Side-chain swaps in a minibinder against a molybdopterin biosynthesis protein

The surface this binder covers, on a molybdopterin biosynthesis protein from Gammaproteobacteria, spans two helices and the neighbouring loops and strands, mixing hydrophobic patches with polar groups. The 78-residue binder meets it with three helices and a long loop.

Target sequence: MTFFNNNYANNECLGVVLAGGLSSRMGQDKAKLLRNNTDMLNFSKQLLIDSGISNIVVSGDQYDIPDKIKQSGPVGGIYSVLSNFPQAKALLILPVDLPFMTTKALANLRLKGELSQKATYFEGHSIPLYLPNNSYVELFLSTVFSSSVRVNITKPTAKTTNKSGPSIKALLQQVPHHAIQCHDNKALFNTNTPEQWQQAMKQF

Starting binder: SKMTKEEKIKALKKLIKMLPEQLEFRLYQLENGSTASKFFGKNDPYGYDDDDPYGVTPEFVLAQYSYLIIKMIEVLNS

In silico complex, binder last:
Amino acid sequence: MTFFNNNYANNECLGVVLAGGLSSRMGQDKAKLLRNNTDMLNFSKQLLIDSGISNIVVSGDQYDIPDKIKQSGPVGGIYSVLSNFPQAKALLILPVDLPFMTTKALANLRLKGELSQKATYFEGHSIPLYLPNNSYVELFLSTVFSSSVRVNITKPTAKTTNKSGPSIKALLQQVPHHAIQCHDNKALFNTNTPEQWQQAMKQF
Amino acid sequence: SKMTKEEKIKALKKLIKMLPEQLEFRLYQLENGSTASKFFGKNDPYGYDDDDPYGVTPEFVLAQYSYLIIKMIEVLNS
Repeated sequence: MTFFNNNYANNECLGVVLAGGLSSRMGQDKAKLLRNNTDMLNFSKQLLIDSGISNIVVSGDQYDIPDKIKQSGPVGGIYSVLSNFPQAKALLILPVDLPFMTTKALANLRLKGELSQKATYFEGHSIPLYLPNNSYVELFLSTVFSSSVRVNITKPTAKTTNKSGPSIKALLQQVPHHAIQCHDNKALFNTNTPEQWQQAMKQF
Repeated sequence: SKMTKEEKIKALKKLIKMLPEQLEFRLYQLENGSTASKFFGKNDPYGYDDDDPYGVTPEFVLAQYSYLIIKMIEVLNS
């Protein structure tokens, strides 16, 4: 099919599957959990493809885009993706722990994000996320991760727990953003524990 | 590394544009408040952070403007 050979169109909105990070409550790599005859990683990639995304990368140390800064959390993964793809106009970011997510919900999220040109997410959930690659995002990420600025932004007596980077909440506080409703609340059910995964499997 | 004149001009135009955009955004936040942080809880493992040093604090705002100034100086000296 001739319309799929245009590399320029493939860089408009980049699909990102967040497959890295700690799966401590699950006890195993969430991306490898089987949903019917496919793992959650391939299920999540297929959701992005079916929502109209042409180019997809997997964020994670054992995947396409490892973290440039170790244990930097999901925003560190976003930083590493944008460092490798600075020409991407936006990211459509999906975690691997939403076994009931739908192409309809993701397509609507992308549409509303494209129309508003704001970081767009479902109310109550920081991911999935449509993230425009704009100056606000660039400044935030550069300020947090750039070696050019060495300002101590943590209080001297505060002990950071197991995090060395910002949350997606922290990113969203620094950029124009817009919450939309997901009309299928089951789509946003995430599986963080073996018990939640077992419950989800009963519904496949 | 050594930048061409054209590369310096392009980089400076971008940096100069970013300063007023950032100030306008801070004015918007003051007028409307930032509400994103109020809507994420422990059920969202990617968005929750009880101890968020990256919020709108004087230290972080200073870091952002310092970054822009340092980058402008680096371009001028390249």

All structures and outcomes here come from computation, not experiment.

Once asparagine 43 to methionine and phenylalanine 60 to tryptophan are introduced in the first round, the predicted interaction weakens. On binder helix 3, Trp60 keeps the old ring's contacts with target Phe140, Thr143, Val144, Ile153 and Gln174, adding a hydrogen bond to Gln174. Loop position 43 stops grazing target Asn190, and binder Tyr46 loses a backbone hydrogen bond to target Ile168. The loop may be disturbed, but neither swap can be blamed alone, and both are dropped.

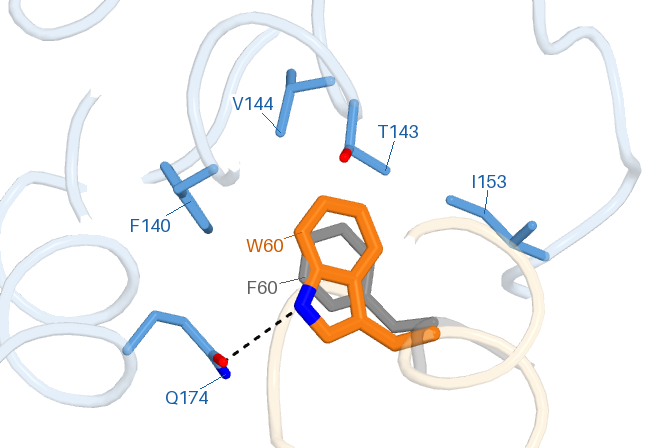
Phenylalanine 60 (gray) to tryptophan (orange), with target Phe140, Thr143, Val144, Ile153 and Gln174 in blue. Throughout, dashed lines are the polar contacts of just the one model drawn; a bond that most other predictions lack is treated as absent in the text.

The threonine variant at position 39 (phenylalanine 39 to threonine) is predicted to perform better than the start. On binder helix 2, the ring lay against target Glu123, whereas threonine only brushes target Gly124. Nearby, the binder backbone gains hydrogen bonds to target Gly124, Asn190 and Asn192, so a smaller side chain may let it settle closer. This becomes the best design so far.

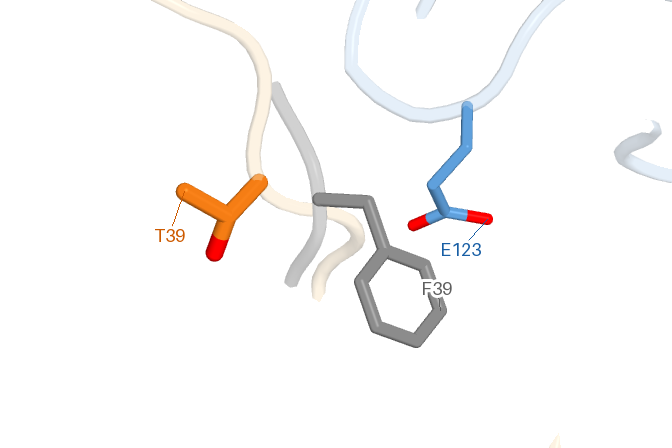
Phenylalanine 39 to threonine, beside target Glu123.

What proline 20 to serine and valine 56 to glycine produce together is tighter predicted binding, and both carry forward. Loop position 56 trades packing against target Gln173 for a backbone hydrogen bond to it, perhaps helped by glycine's flexibility. Position 20 has no lasting target contact either way, though removing proline could steady binder helix 1.

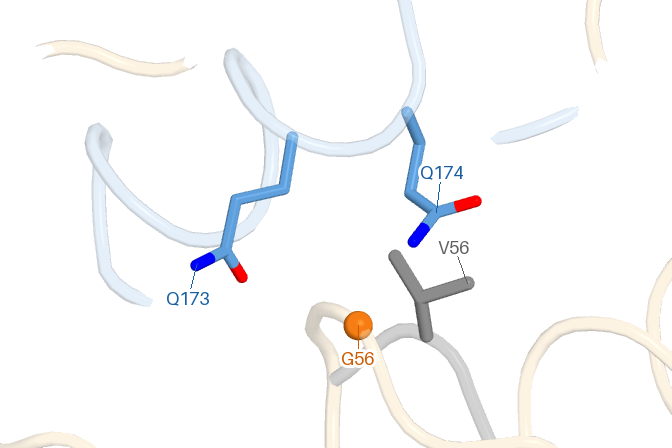
Valine 56 to glycine, with target Gln173 and Gln174.

If phenylalanine 40 to methionine is applied, binding is expected to stay flat. Methionine still reaches target Tyr121, Ser126, Lys169 and Leu172 from binder helix 2, while giving up target Gly124 and His125. A flexible hydrophobic chain seems an adequate substitute for the ring, but the swap isn't kept.

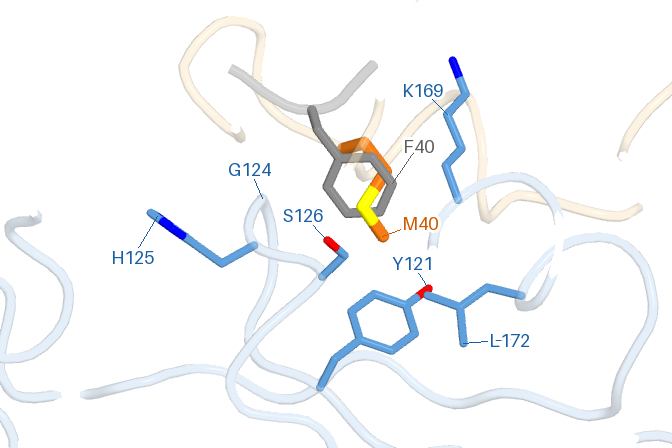
Phenylalanine 40 to methionine, among target Tyr121, His125, Ser126, Lys169 and Leu172.

Taken as a pair, phenylalanine 40 to valine and alanine 63 to threonine appear binding-neutral in the model. Valine retains only target Tyr121, Ser126 and Lys169, while Thr63 on binder helix 3 rests against target Thr143 and Val151, replacing alanine's faint contacts. A loss and a gain might cancel, or neither may matter much. Neither is retained.

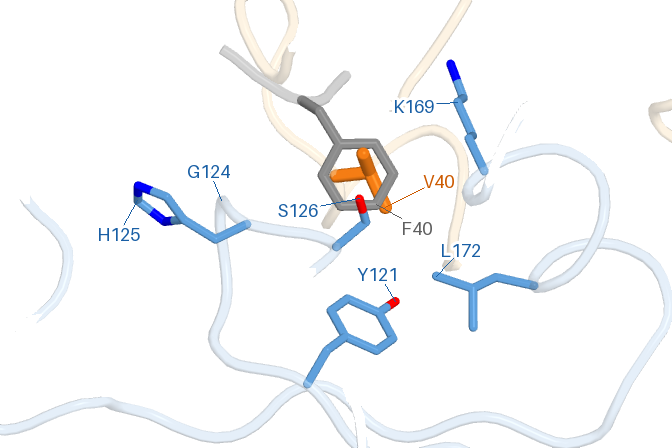
Phenylalanine 40 to valine, among target Tyr121, His125, Ser126, Lys169 and Leu172.

The verdict on arginine 26 to asparagine is improved predicted binding, so it joins the best design so far. Either residue hydrogen bonds to target Gln174 from binder helix 1. With asparagine, however, binder Gln22 also bonds to that glutamine's side chain and backbone, and binder Gln64 packs against it. The shorter side chain plausibly leaves its neighbours room.

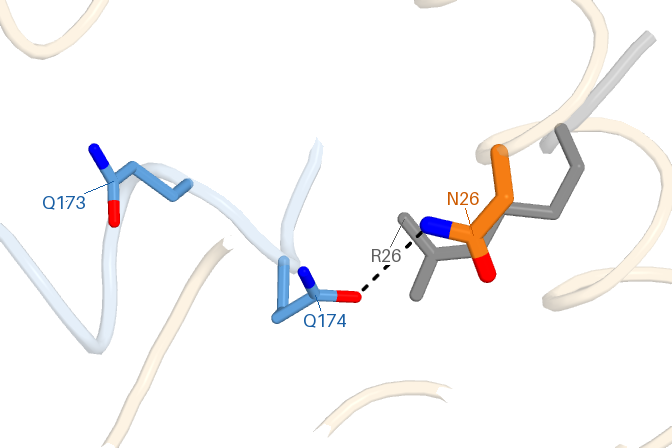
Arginine 26 to asparagine, with target Gln173 and Gln174.

Once tyrosine 67 to phenylalanine is introduced, the modelled interaction persists unaltered. Both rings lie against target Leu139, Ser142, Ser146 and Val149 from binder helix 3, suggesting that the hydroxyl adds little. Tyrosine stays.

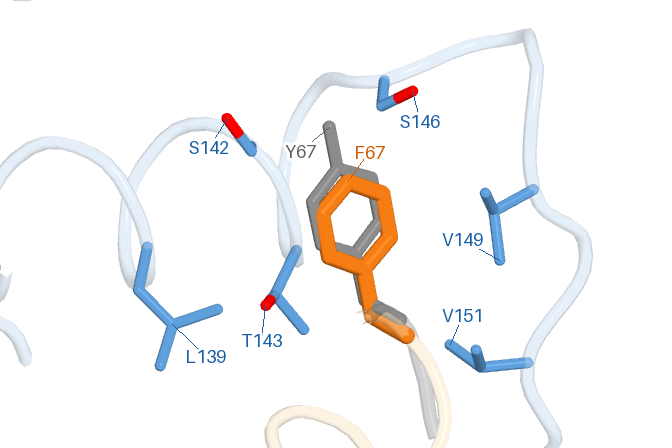
Tyrosine 67 to phenylalanine, with target Leu139, Ser142, Ser146 and Val149.

In the next round, aspartate 51 to phenylalanine plus tyrosine 67 to phenylalanine is predicted to perform on par with the best design so far. Loop position 51 makes no stable target contact before or after, so its new ring apparently goes unused. Binder Phe67 holds target Leu139 and Ser142 and exchanges target Ser146 and Val149 for Ser147. Both swaps are set aside.

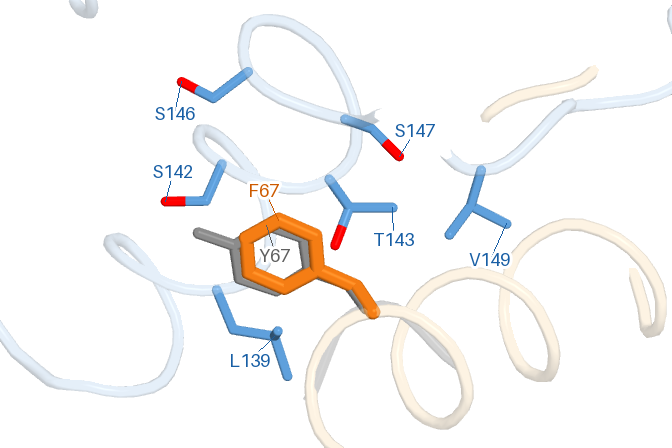
Tyrosine 67 to phenylalanine, with target Leu139, Ser142, Ser146, Ser147 and Val149.

What serine 34 to aspartate and phenylalanine 40 to leucine produce is tighter computed binding, and both are kept. Just before binder helix 2, Asp34 packs against and hydrogen bonds to target Gln173, where serine had no regular partner. Binder Thr35 and Ser37 gain hydrogen bonds to target His177 and Gln173, respectively. Binder Leu40 still covers target Tyr121, His125, Ser126 and Lys169. The polar network is a plausible cause, though this round doesn't separate the swaps.

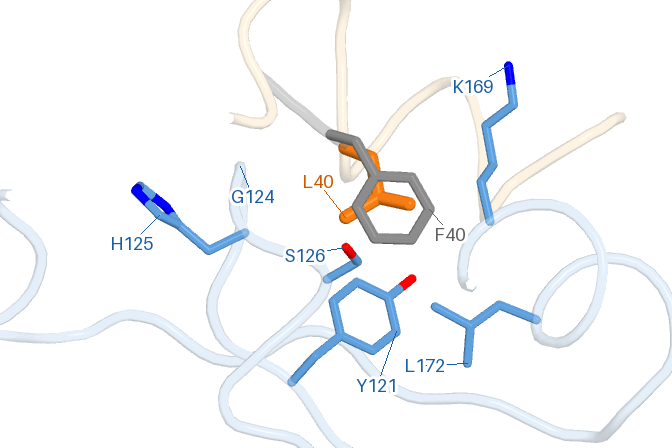
Phenylalanine 40 to leucine, among target Tyr121, His125, Ser126, Lys169 and Leu172.

If glutamate 21 to aspartate is applied, predicted binding stays flat. The shorter acid on binder helix 1 loses the hydrogen bond to target Ser135 but still touches target Tyr136, so that bond looks dispensable. Glutamate remains.

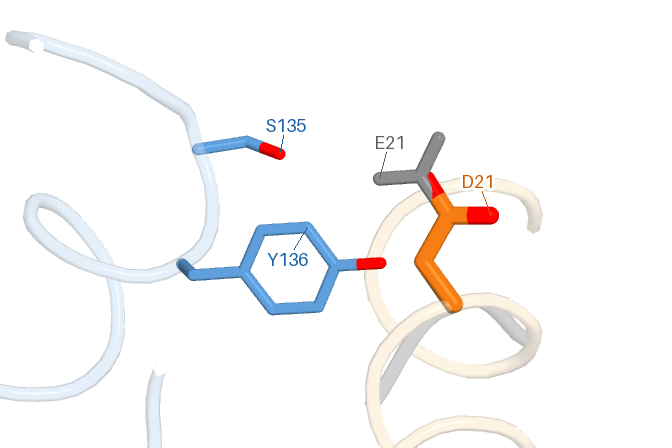
Glutamate 21 to aspartate, beside target Ser135 and Tyr136.

Taken together, glutamate 21 to asparagine and aspartate 34 to glutamate appear to disfavor modelled binding, and are dropped. Binder Asn21 preserves the contacts with target Ser135 and Tyr136. Binder Glu34 lets go of target Gln173 and merely skims target His177, which loses its hydrogen bond with binder Thr35. Since the charge at 34 is unchanged, the extra length may fit poorly, although the other swap could contribute.

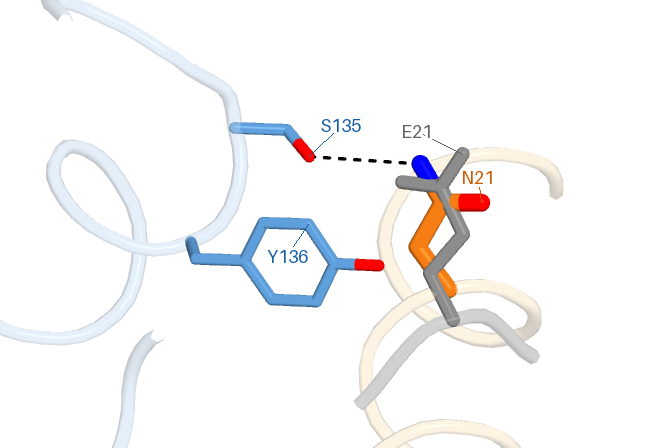
Glutamate 21 to asparagine, beside target Ser135 and Tyr136.

The verdict on aspartate 51 to isoleucine is unchanged predicted binding. Aspartate only grazes target Thr157 and isoleucine finds no consistent partner, so there seems little here for a hydrophobic group to cover. Aspartate stays.

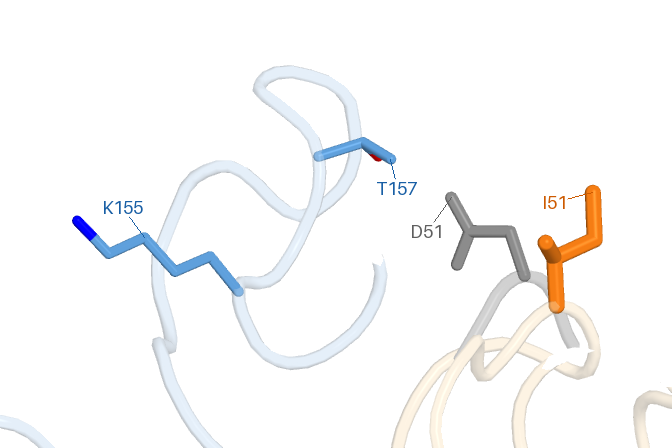
Aspartate 51 to isoleucine, near target Lys155 and Thr157.

Once tyrosine 54 to methionine is introduced, the computed interaction holds about level. The ring in the binder's long loop touches target Val144, Ile153, Gly165 and Pro166, of which methionine keeps only Pro166. The contacts don't explain why that costs so little. The swap isn't carried forward.

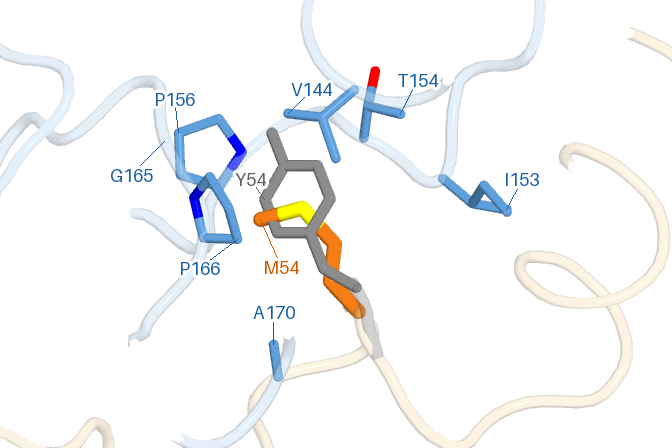
Tyrosine 54 to methionine, with target Val144, Ile153, Gly165 and Pro166.

The variant with tyrosine 54 to proline and phenylalanine 60 to proline is predicted to perform far worse than the best design so far. Binder Pro54 has no steady hold on the target, and Pro60 abandons target Phe140, Thr143 and Val144. The binder shifts, and its Gln22 and Asn26 lose their hydrogen bonds to target Gln174. Lost aromatic packing and a proline distorting helix 3 could both contribute. Both swaps are discarded.

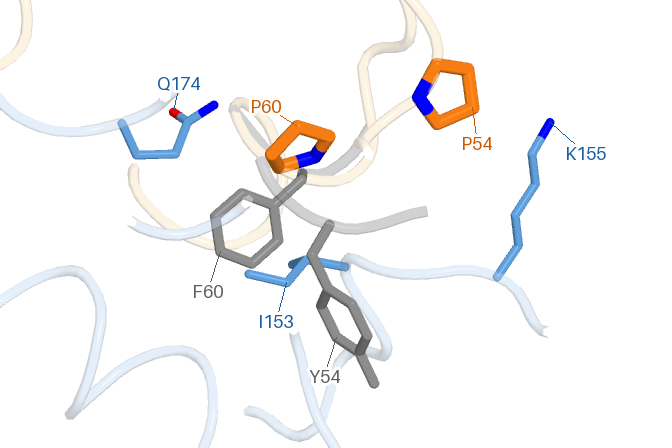
Tyrosine 54 and phenylalanine 60 to proline, with the old binder overlaid on the new pose, near target Ile153, Lys155 and Gln174.

What lysine 14 to tyrosine and alanine 36 to valine produce is weaker predicted binding, so neither is kept. On binder helix 1, tyrosine replaces a salt bridge to target Glu138 with a hydrogen bond and packing. On helix 2, valine still meets target Leu172, Gln173 and His177 but loses alanine's backbone hydrogen bond to His177. Lost charge pairing, crowding by the branched side chain, or both may be responsible.

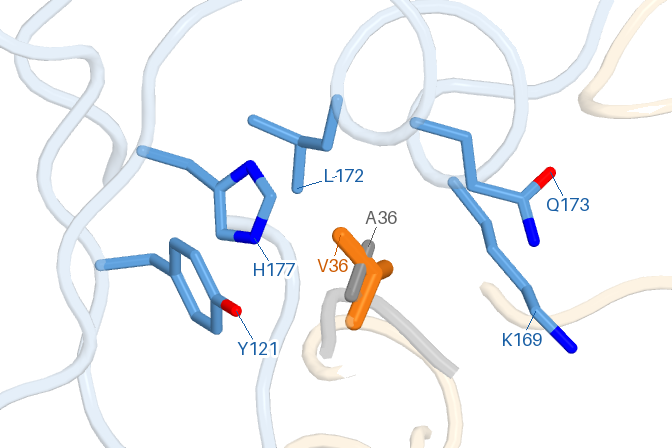
Alanine 36 to valine, with target Leu172, Gln173 and His177.

The best design overall carries Ser20, Asn26, Asp34, Thr39, Leu40 and Gly56. It is predicted to bind far better than the start, with a confidently modelled interface.

Its sequence: SKMTKEEKIKALKKLIKMLSEQLEFNLYQLENGDTASKTLGKNDPYGYDDDDPYGGTPEFVLAQYSYLIIKMIEVLNS

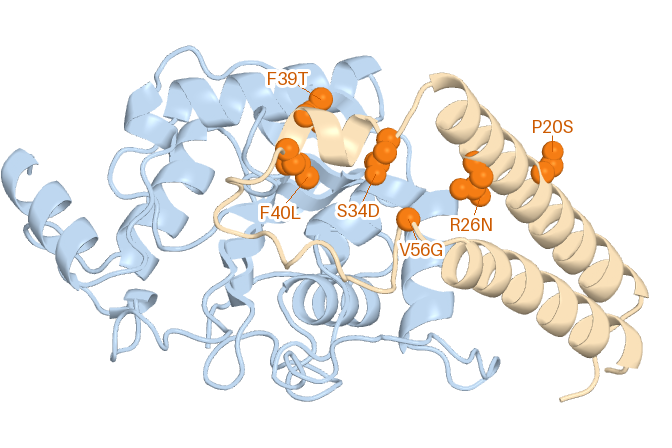
The final complex, with the target pale blue, the binder pale orange and side chains that differ from the start as orange spheres.

For this target, the predictions favor hydrophobic packing around a polar centre. Binder Phe25 covers target Tyr136, Val175 and Pro176, while binder Phe60 covers target Phe140, Thr143 and Val144. Target Gln173, Gln174 and His177 appear to want compact hydrogen-bonding partners, supplied by binder Gln22, Asn26, Asp34 and Thr35 and the backbones of Ala36 and Gly56. Elsewhere on the binder, threonine is favored over a ring at 39, several hydrophobic side chains suit 40, either tested ring serves at 67, and added hydrophobicity at 51 brings no gain.

The predictions also favor keeping binder Lys14 opposite target Glu138, and avoiding extra bulk at binder positions 34, 36, 43 and 60, though each of those cautions rests on paired swaps. They argue most strongly against replacing both rings at 54 and 60 with proline.